Nanobody variants against a Shewanella Fis family regulator

The target was a Fis family transcriptional regulator from Shewanella.

Target sequence: MRKSDKKIENTIRMVLTEVCERLKGEVVGFEWLTHKVNFNNVNQTLTITFMFDSFASLRSAKAALKTDEMAKEAANALAKQNIHLKNFVKQCHFDTDERNG

Starting nanobody, numbered sequentially along the chain: EVQLLESGGGEVQPGGSLRLSCAASGFTISDRFMSWYRQAPGKQREWVSTIIDDEYAFYAESVKGRFTISRDNAKNTLYLQMSSLRAEDTAVYYCATPRNPDGTAIGRGYSYWGQGTLVTVKP

A model of the two together, with the target as the first chain:
Amino acid sequence: MRKSDKKIENTIRMVLTEVCERLKGEVVGFEWLTHKVNFNNVNQTLTITFMFDSFASLRSAKAALKTDEMAKEAANALAKQNIHLKNFVKQCHFDTDERNG
Amino acid sequence: EVQLLESGGGEVQPGGSLRLSCAASGFTISDRFMSWYRQAPGKQREWVSTIIDDEYAFYAESVKGRFTISRDNAKNTLYLQMSSLRAEDTAVYYCATPRNPDGTAIGRGYSYWGQGTLVTVKP
């Protein structure tokens, strides 16, 4: 891993940690997130999956448009650190481990 | 048992300086992101600064250039050096360790928060 990739990775982890801690306080059932990125094209390849504790909480958040707000907040936070998601609607996903238990 | 214990708050004049400490027990701070947050009366808690390792530190725009986050791994203690303090810096300051158990999974498991230390910058 190049030193520049490590800096970008640490920036992503810092931003998403801040977003995660804030959203845990705002969105019932949201627990954690994971991300994937190709460092050759961060803006197009960074994907974020927001993990909920249950299908019920996930459905409630979707119905209340909170998942739309979560994606927007993550995109805005990343943009403040000069990471501009090309299509945050397609780059943010929402899921739960409930069935896989 | 995991504990975070903030200290070093107090009253200070505008333009003054304070150093906040956060003593950690029950885990090793060098293995984690360590952060400072603050909460002013009637406002939501806001992020102030995060240290990922000794080489990578990040700051909210409102404190950049005035605050320095650091840690002493031998003492298992996080610090926030605050200078050029302003009235709007008045808040209860909290240290936190948002658990990050692998490189891509964020927030899985408990996040730990201290009780806070009050910083008052006189008008």

All structures and binding outcomes described here were predicted by computation, and none was measured in an assay.

1. Changing the binder's tyrosine 56 to histidine and proline 98 to alanine made predicted binding far weaker. Tyr56 in CDR2 had rested against target Lys7 and Asn10, and Pro98 in CDR3 against target Thr17 and Glu21. The variant could not be placed reliably on the target, so neither replacement could be singled out. The starting sequence remained the working design.

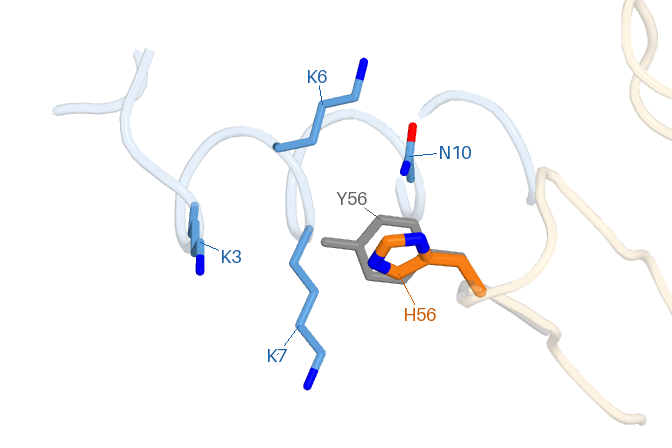
Tyrosine 56 to histidine, overlaid on the earlier pose, with the old side chain gray, the new one orange and target Lys3, Lys6, Lys7 and Asn10 blue. Throughout, dashed lines are the polar contacts of just the one model drawn; the description keeps to bonds found in a majority of the models.

2. With phenylalanine 33 to leucine, alanine 105 to serine and arginine 108 to glycine, predicted affinity rose. In CDR1, Phe33 had contacted target Arg13, whereas Leu33 only grazed Thr17. In CDR3, Ser105 stayed against target Trp32, while Gly108 gave up arginine's contact with that ring. The binder shifted: framework Trp47 moved from target Met14 and Glu18 to Glu21, which also gained a hydrogen bond from binder Tyr37. Shedding bulk may have allowed a better seating, and all three replacements were carried forward.

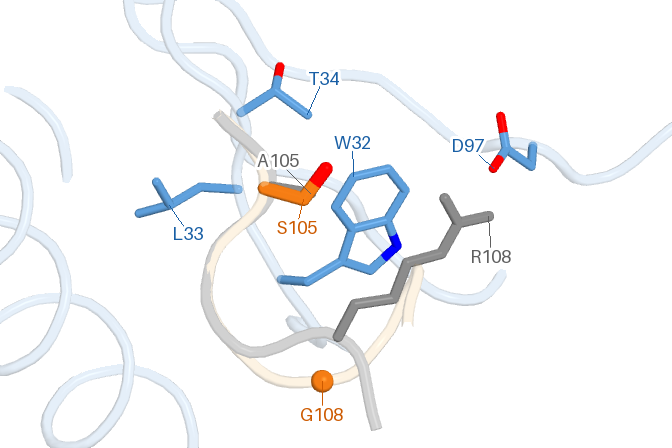
Alanine 105 to serine and arginine 108 to glycine, with target Trp32, Leu33, Thr34 and Asp97.

3. The next variant changed isoleucine 52 to tyrosine and phenylalanine 58 to leucine, and computed binding went up. Both CDR2 positions faced the target helix. Tyr52 kept isoleucine's contacts with target Arg13 and Met14, left Asn10, and added a hydrogen bond to Thr17, which an isoleucine side chain cannot make. Leu58 covered target Met14 and Thr17 as phenylalanine had. Although binder Tyr37 lost its bond to target Glu21, the pair entered the working design.

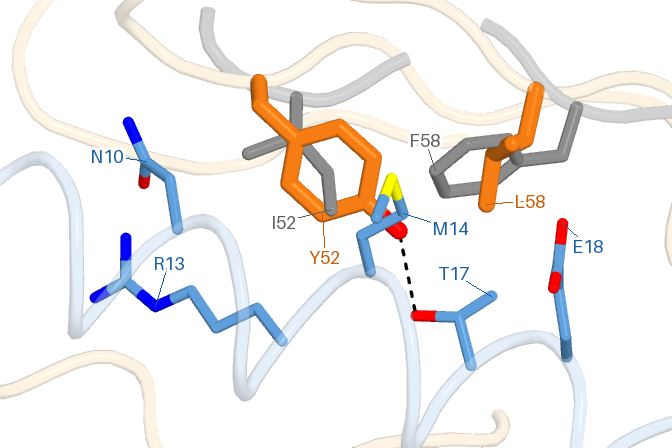
Isoleucine 52 to tyrosine and phenylalanine 58 to leucine, with target Asn10, Arg13, Met14 and Thr17.

4. Tyrosine 56 to phenylalanine, proline 98 to arginine and tyrosine 110 to proline together lowered predicted affinity. In a shifted pose, position 56 moved from target Met14 to Asn10 and Arg13. Arg98 reached target Trp32, but Pro110 lost tyrosine's contact with it. Hydrogen bonds from binder Asp53 to target Asn10 and from the binder's Asp102 backbone to target Arg13 also disappeared, perhaps outweighing the new contacts.

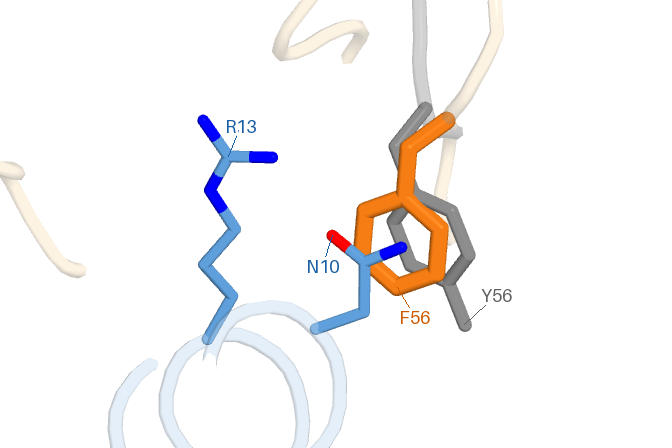
Tyrosine 56 to phenylalanine beside target Asn10 and Arg13, with the old binder overlaid on the new pose.

5. When glycine 108 was returned to arginine, computed binding went down sharply. Gly108 had made no lasting contact, and the variant gave no dependable pose to explain the loss. Arginine had been accommodated in the starting design, so the altered binder may have come to rely on glycine's small size or backbone freedom.

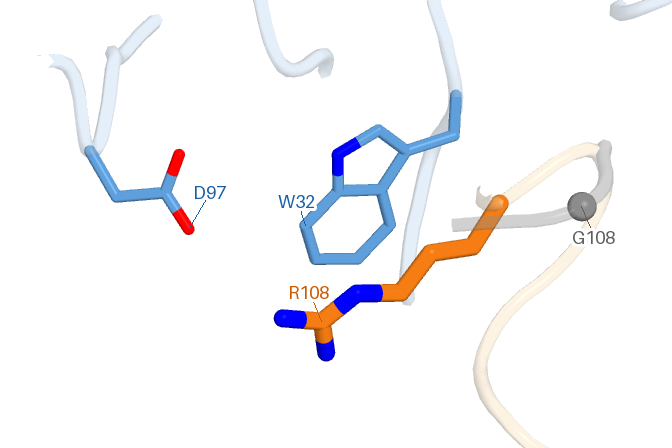
Glycine 108 to arginine, with target Trp32 and Asp97.

6. Changing tyrosine 56 to leucine and glycine 103 to serine gave weaker predicted binding. Leu56 left target Met14 for Asn10 and Arg13, much as Phe56 had. In CDR3, Ser103 only brushed the target, losing glycine's backbone hydrogen bond to target Arg13, and binder Asp102 lost its equivalent bond. A new salt bridge from binder Asp54 to target Lys6 apparently did not compensate.

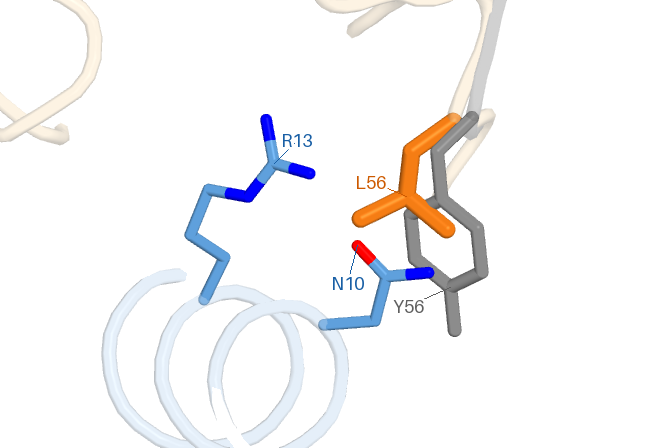
Tyrosine 56 to leucine beside target Asn10 and Arg13, with the old binder overlaid on the new pose.

7. A single CDR3 replacement, asparagine 100 to aspartate, raised predicted affinity. Neither residue held a steady contact with the target, and binder Gly103 lost its backbone hydrogen bond to target Arg13, so the contacts did not explain the gain. The added charge may have influenced the loop's shape or longer-range electrostatics. Asp100 joined the working design.

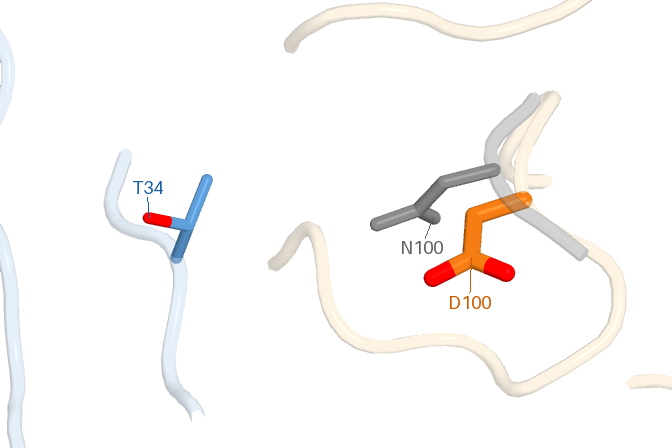
Asparagine 100 to aspartate, with target Thr34.

8. With serine 105 changed to methionine, predicted affinity fell. Both side chains lay against target Trp32, and the contacts offered no reason for the difference. Methionine often sits well on an aromatic ring, but here its greater length and hydrophobicity brought no new partner. Ser105 was retained.

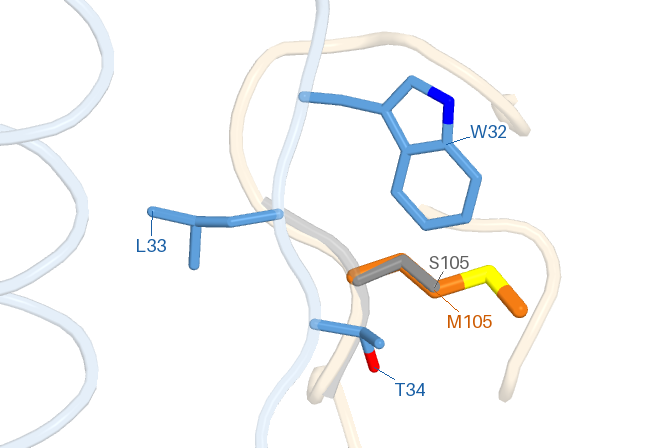
Serine 105 to methionine, with target Trp32, Leu33 and Thr34.

9. Threonine 50 to glutamine, in CDR2, made predicted binding much weaker. Thr50 had only skimmed target Thr17, whereas the longer glutamine pressed against it and formed a hydrogen bond. However, binder Tyr52 lost its own bond to that threonine, and both Tyr52 and Tyr56 came off target Met14. The glutamine seemed to gain its contact at its neighbours' expense.

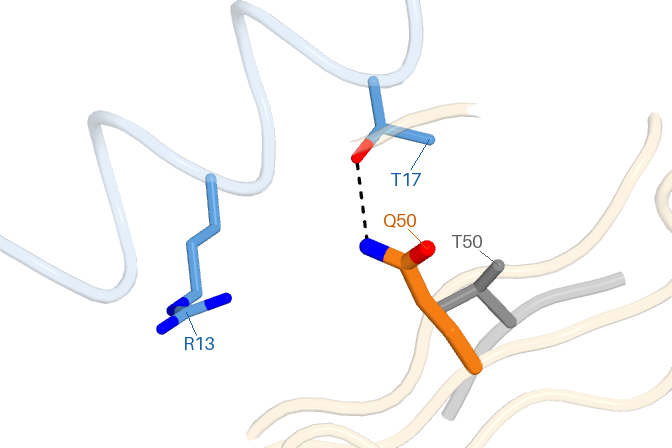
Threonine 50 to glutamine, with target Arg13 and Thr17.

10. Pairing serine 105 to glutamine with glycine 108 to arginine sent computed binding far down. Ser105 had touched target Trp32, but the variant could not be positioned well enough to read its contacts. Arg108 alone had done similar damage in variant 5, which made it the likelier cause and left the effect of Gln105 open.

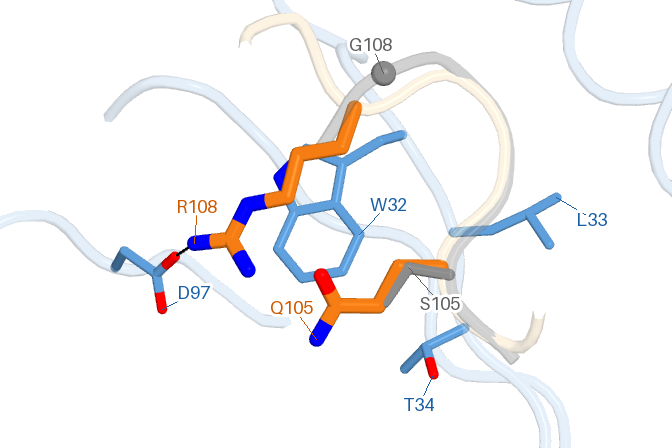
Serine 105 to glutamine and glycine 108 to arginine, with target Trp32, Leu33, Thr34 and Asp97.

11. Aspartate 53 to tryptophan and tyrosine 56 to tryptophan left predicted affinity about the same. Asp53 had formed a salt bridge with target Lys6 and a hydrogen bond to Asn10. Trp53 instead lay across target Met1, Lys6 and Asn10, with a backbone hydrogen bond to the last, while Trp56 touched target Asn10 as well as Met14. Broader packing may have offset the lost charge pair. The working design was unchanged.

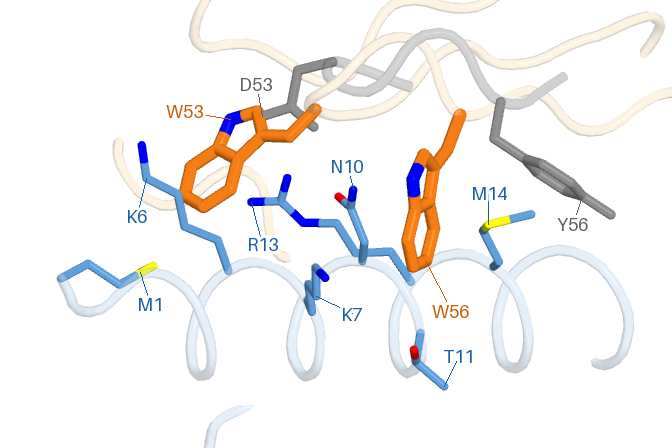
Aspartate 53 to tryptophan and tyrosine 56 to tryptophan, with target Met1, Lys6, Asn10 and Met14.

12. After glycine 109 was changed to tryptophan, predicted affinity fell steeply. This CDR3 glycine had scarcely reached target Trp32. The new ring made fuller contact there, but binder Tyr110 lost its hold on the same residue. One aromatic group appeared to displace another, possibly also straining a loop that needed glycine's flexibility.

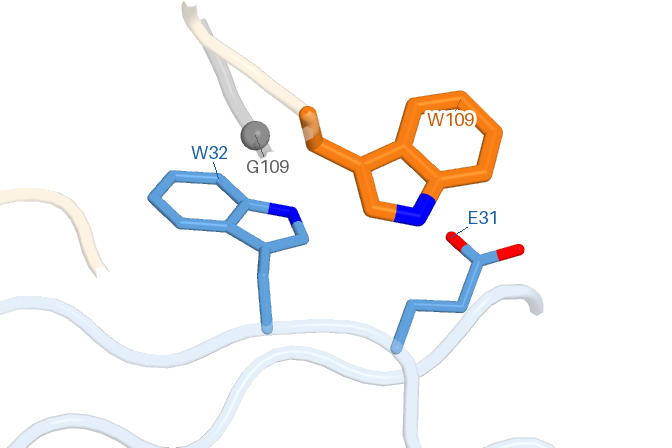
Glycine 109 to tryptophan, with target Glu31 and Trp32.

13. A variant combining tyrosine 52 to tryptophan, serine 105 to histidine and isoleucine 106 to threonine had far weaker predicted binding. Trp52 kept target Arg13 but lost Met14 and the hydrogen bond to Thr17, while His105 stayed on target Trp32. Ile106 had nestled between helix and strand, against target Arg13, Leu16, Thr17, Cys20 and Leu33. The smaller, polar threonine kept the backbone pairing with target Leu33 but no longer reached Arg13 or Leu16, and binder Gly107 lost its bond to target Lys24. Underfilling this largely hydrophobic site was a plausible cause, though not an isolated one.

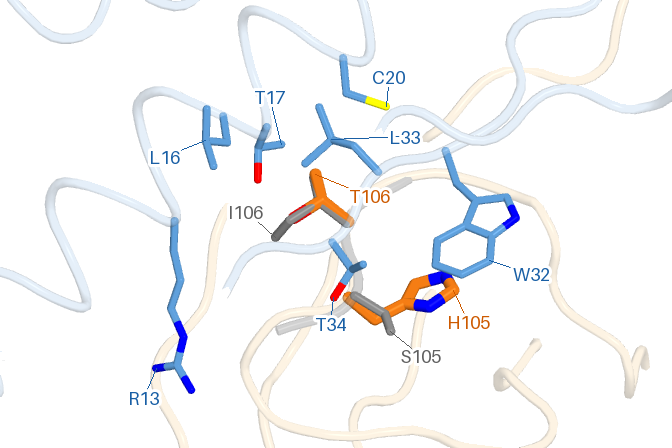
Isoleucine 106 to threonine and serine 105 to histidine, with target Arg13, Leu16, Thr17, Cys20, Trp32 and Leu33.

14. With serine 105 to glutamine, glycine 109 to proline and tyrosine 110 to proline, computed binding went down a long way. All three new residues touched target Trp32, and Pro109 also reached Glu31, so lost partners did not account for it. Consecutive prolines restrict a backbone severely and may have suited CDR3 poorly, as may the removal of the tyrosine ring.

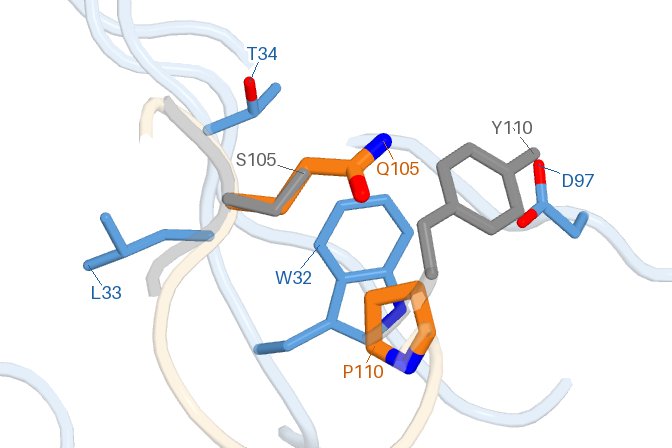
Serine 105 to glutamine and tyrosine 110 to proline, with target Trp32, Leu33, Thr34 and Asp97.

15. Changing aspartate 53 to glutamate and glycine 107 to phenylalanine caused a large fall in predicted affinity. Asp53 had engaged target Lys6 and Asn10, and the Gly107 backbone had hydrogen-bonded to target Lys24. No trustworthy pose emerged for the variant. Glutamate preserved the charge, so the bulky ring next to binder Ile106 was the more natural suspect, although the two were not separated.

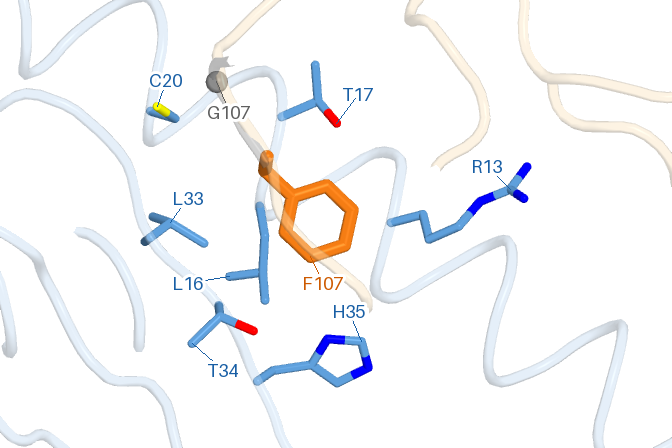
Glycine 107 to phenylalanine, with target Leu16, Thr17, Cys20, Leu33 and His35.

16. Reverting leucine 58 to phenylalanine left computed binding essentially level. Either side chain covered target Met14 and Thr17. The binder's framework gained backbone hydrogen bonds to target Glu21 and Lys24, while binder Tyr52 and Asp53 lost their hydrogen bonds to the helix. The position seemed to accept either hydrophobic shape, and Leu58 stayed in the working design.

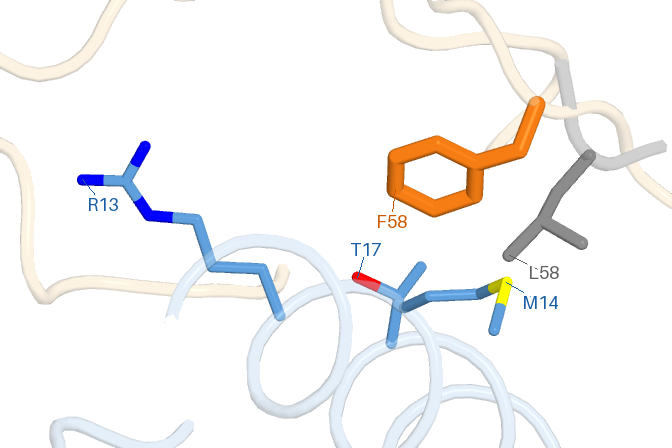
Leucine 58 to phenylalanine, with target Arg13, Met14 and Thr17.

17. Tyrosine 52 to serine made little difference to predicted affinity. Ser52 still touched target Met14 but lost Arg13 and the hydrogen bond to Thr17. Neighbours appeared to fill in, with binder Leu33 meeting target Arg13 and binder Thr50 settling on target Met14 and Thr17. The tyrosine was kept, but its ring and hydrogen bond looked dispensable.

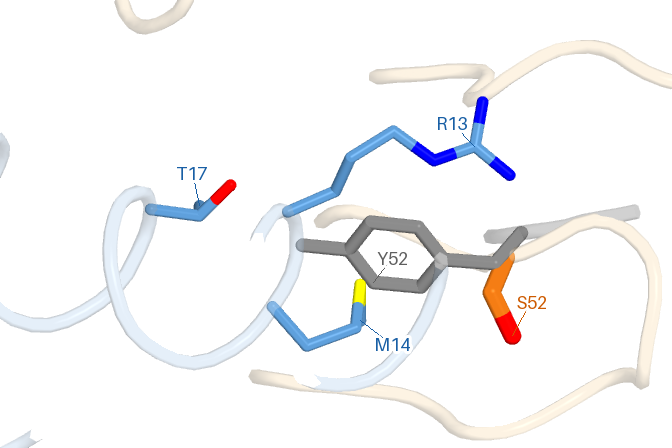
Tyrosine 52 to serine, with target Arg13, Met14 and Thr17.

18. With glycine 107 changed to alanine, predicted binding was far weaker. The backbone hydrogen bond to target Lys24 vanished and the pose shifted. Binder Thr104 came away from target His35, and binder Asp102 lost its backbone bond to target Arg13. So much disruption from a methyl group suggested that this position had no spare room, or needed a backbone conformation favoured by glycine.

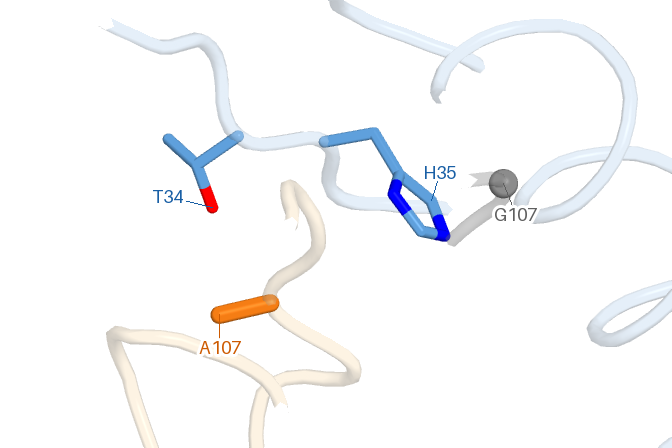
Glycine 107 to alanine, with target Thr34 and His35 and the old binder overlaid on the new pose.

19. Glycine 103 to serine and serine 105 to glutamine together made predicted binding stronger. Gln105 kept target Trp32 and extended along the strand to Thr34, while Ser103 gave up glycine's faint contacts with target Arg13 and His35. In CDR2, Asp54 gained salt bridges with target Lys6 and Arg13, as Tyr52 and Asp53 lost hydrogen bonds to the helix. The wider strand contact and new charge pairing may explain the gain. Both replacements had appeared in poorer variants with other partners, but neither was tried alone. Both were kept.

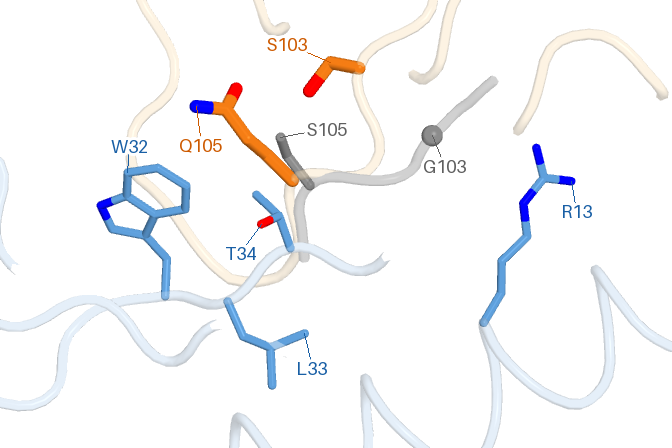
Serine 105 to glutamine and glycine 103 to serine, with target Arg13, Trp32, Leu33 and Thr34.

Variant 19 was the best design overall, with a confidently modelled interface and far stronger predicted binding than the starting nanobody. It differed from the start by Leu33, Tyr52, Leu58, Asp100, Ser103, Gln105 and Gly108.

Final sequence: EVQLLESGGGEVQPGGSLRLSCAASGFTISDRLMSWYRQAPGKQREWVSTIYDDEYALYAESVKGRFTISRDNAKNTLYLQMSSLRAEDTAVYYCATPRDPDSTQIGGGYSYWGQGTLVTVKP

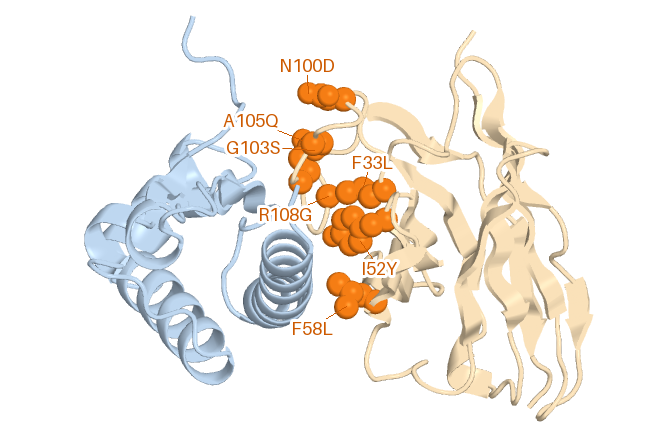
The final complex, with the target pale blue, the binder pale orange and side chains that differ from the start as orange spheres.

The predictions favoured a CDR3 lying along the target strand from Trp32 to His35. Binder Ile106 paired its backbone with target Leu33 and set a hydrophobic side chain against Leu16, Thr17 and Cys20. Beside it, binder Thr104 held target His35, and a long polar glutamine at 105 spanned target Trp32 and Thr34. Glycine was preferred at binder positions 107, 108 and 109, and aspartate over asparagine at 100 despite its lack of direct contact.

On the target helix, the predictions favoured acidic binder residues at 53 and 54 facing the basic patch of Lys6 and Arg13, tyrosine at 56 beside target Asn10, and leucine or phenylalanine at 58 over target Met14 and Thr17, with framework Trp47 against target Thr17 and Glu21. This side was more forgiving, accepting serine at 52 or tryptophans at 53 and 56 together. The replacements to avoid in the binder were glutamine at 50, methionine at 105 and, above all, added side chains in the CDR3 glycine stretch, where every variant that replaced a glycine had far weaker predicted binding.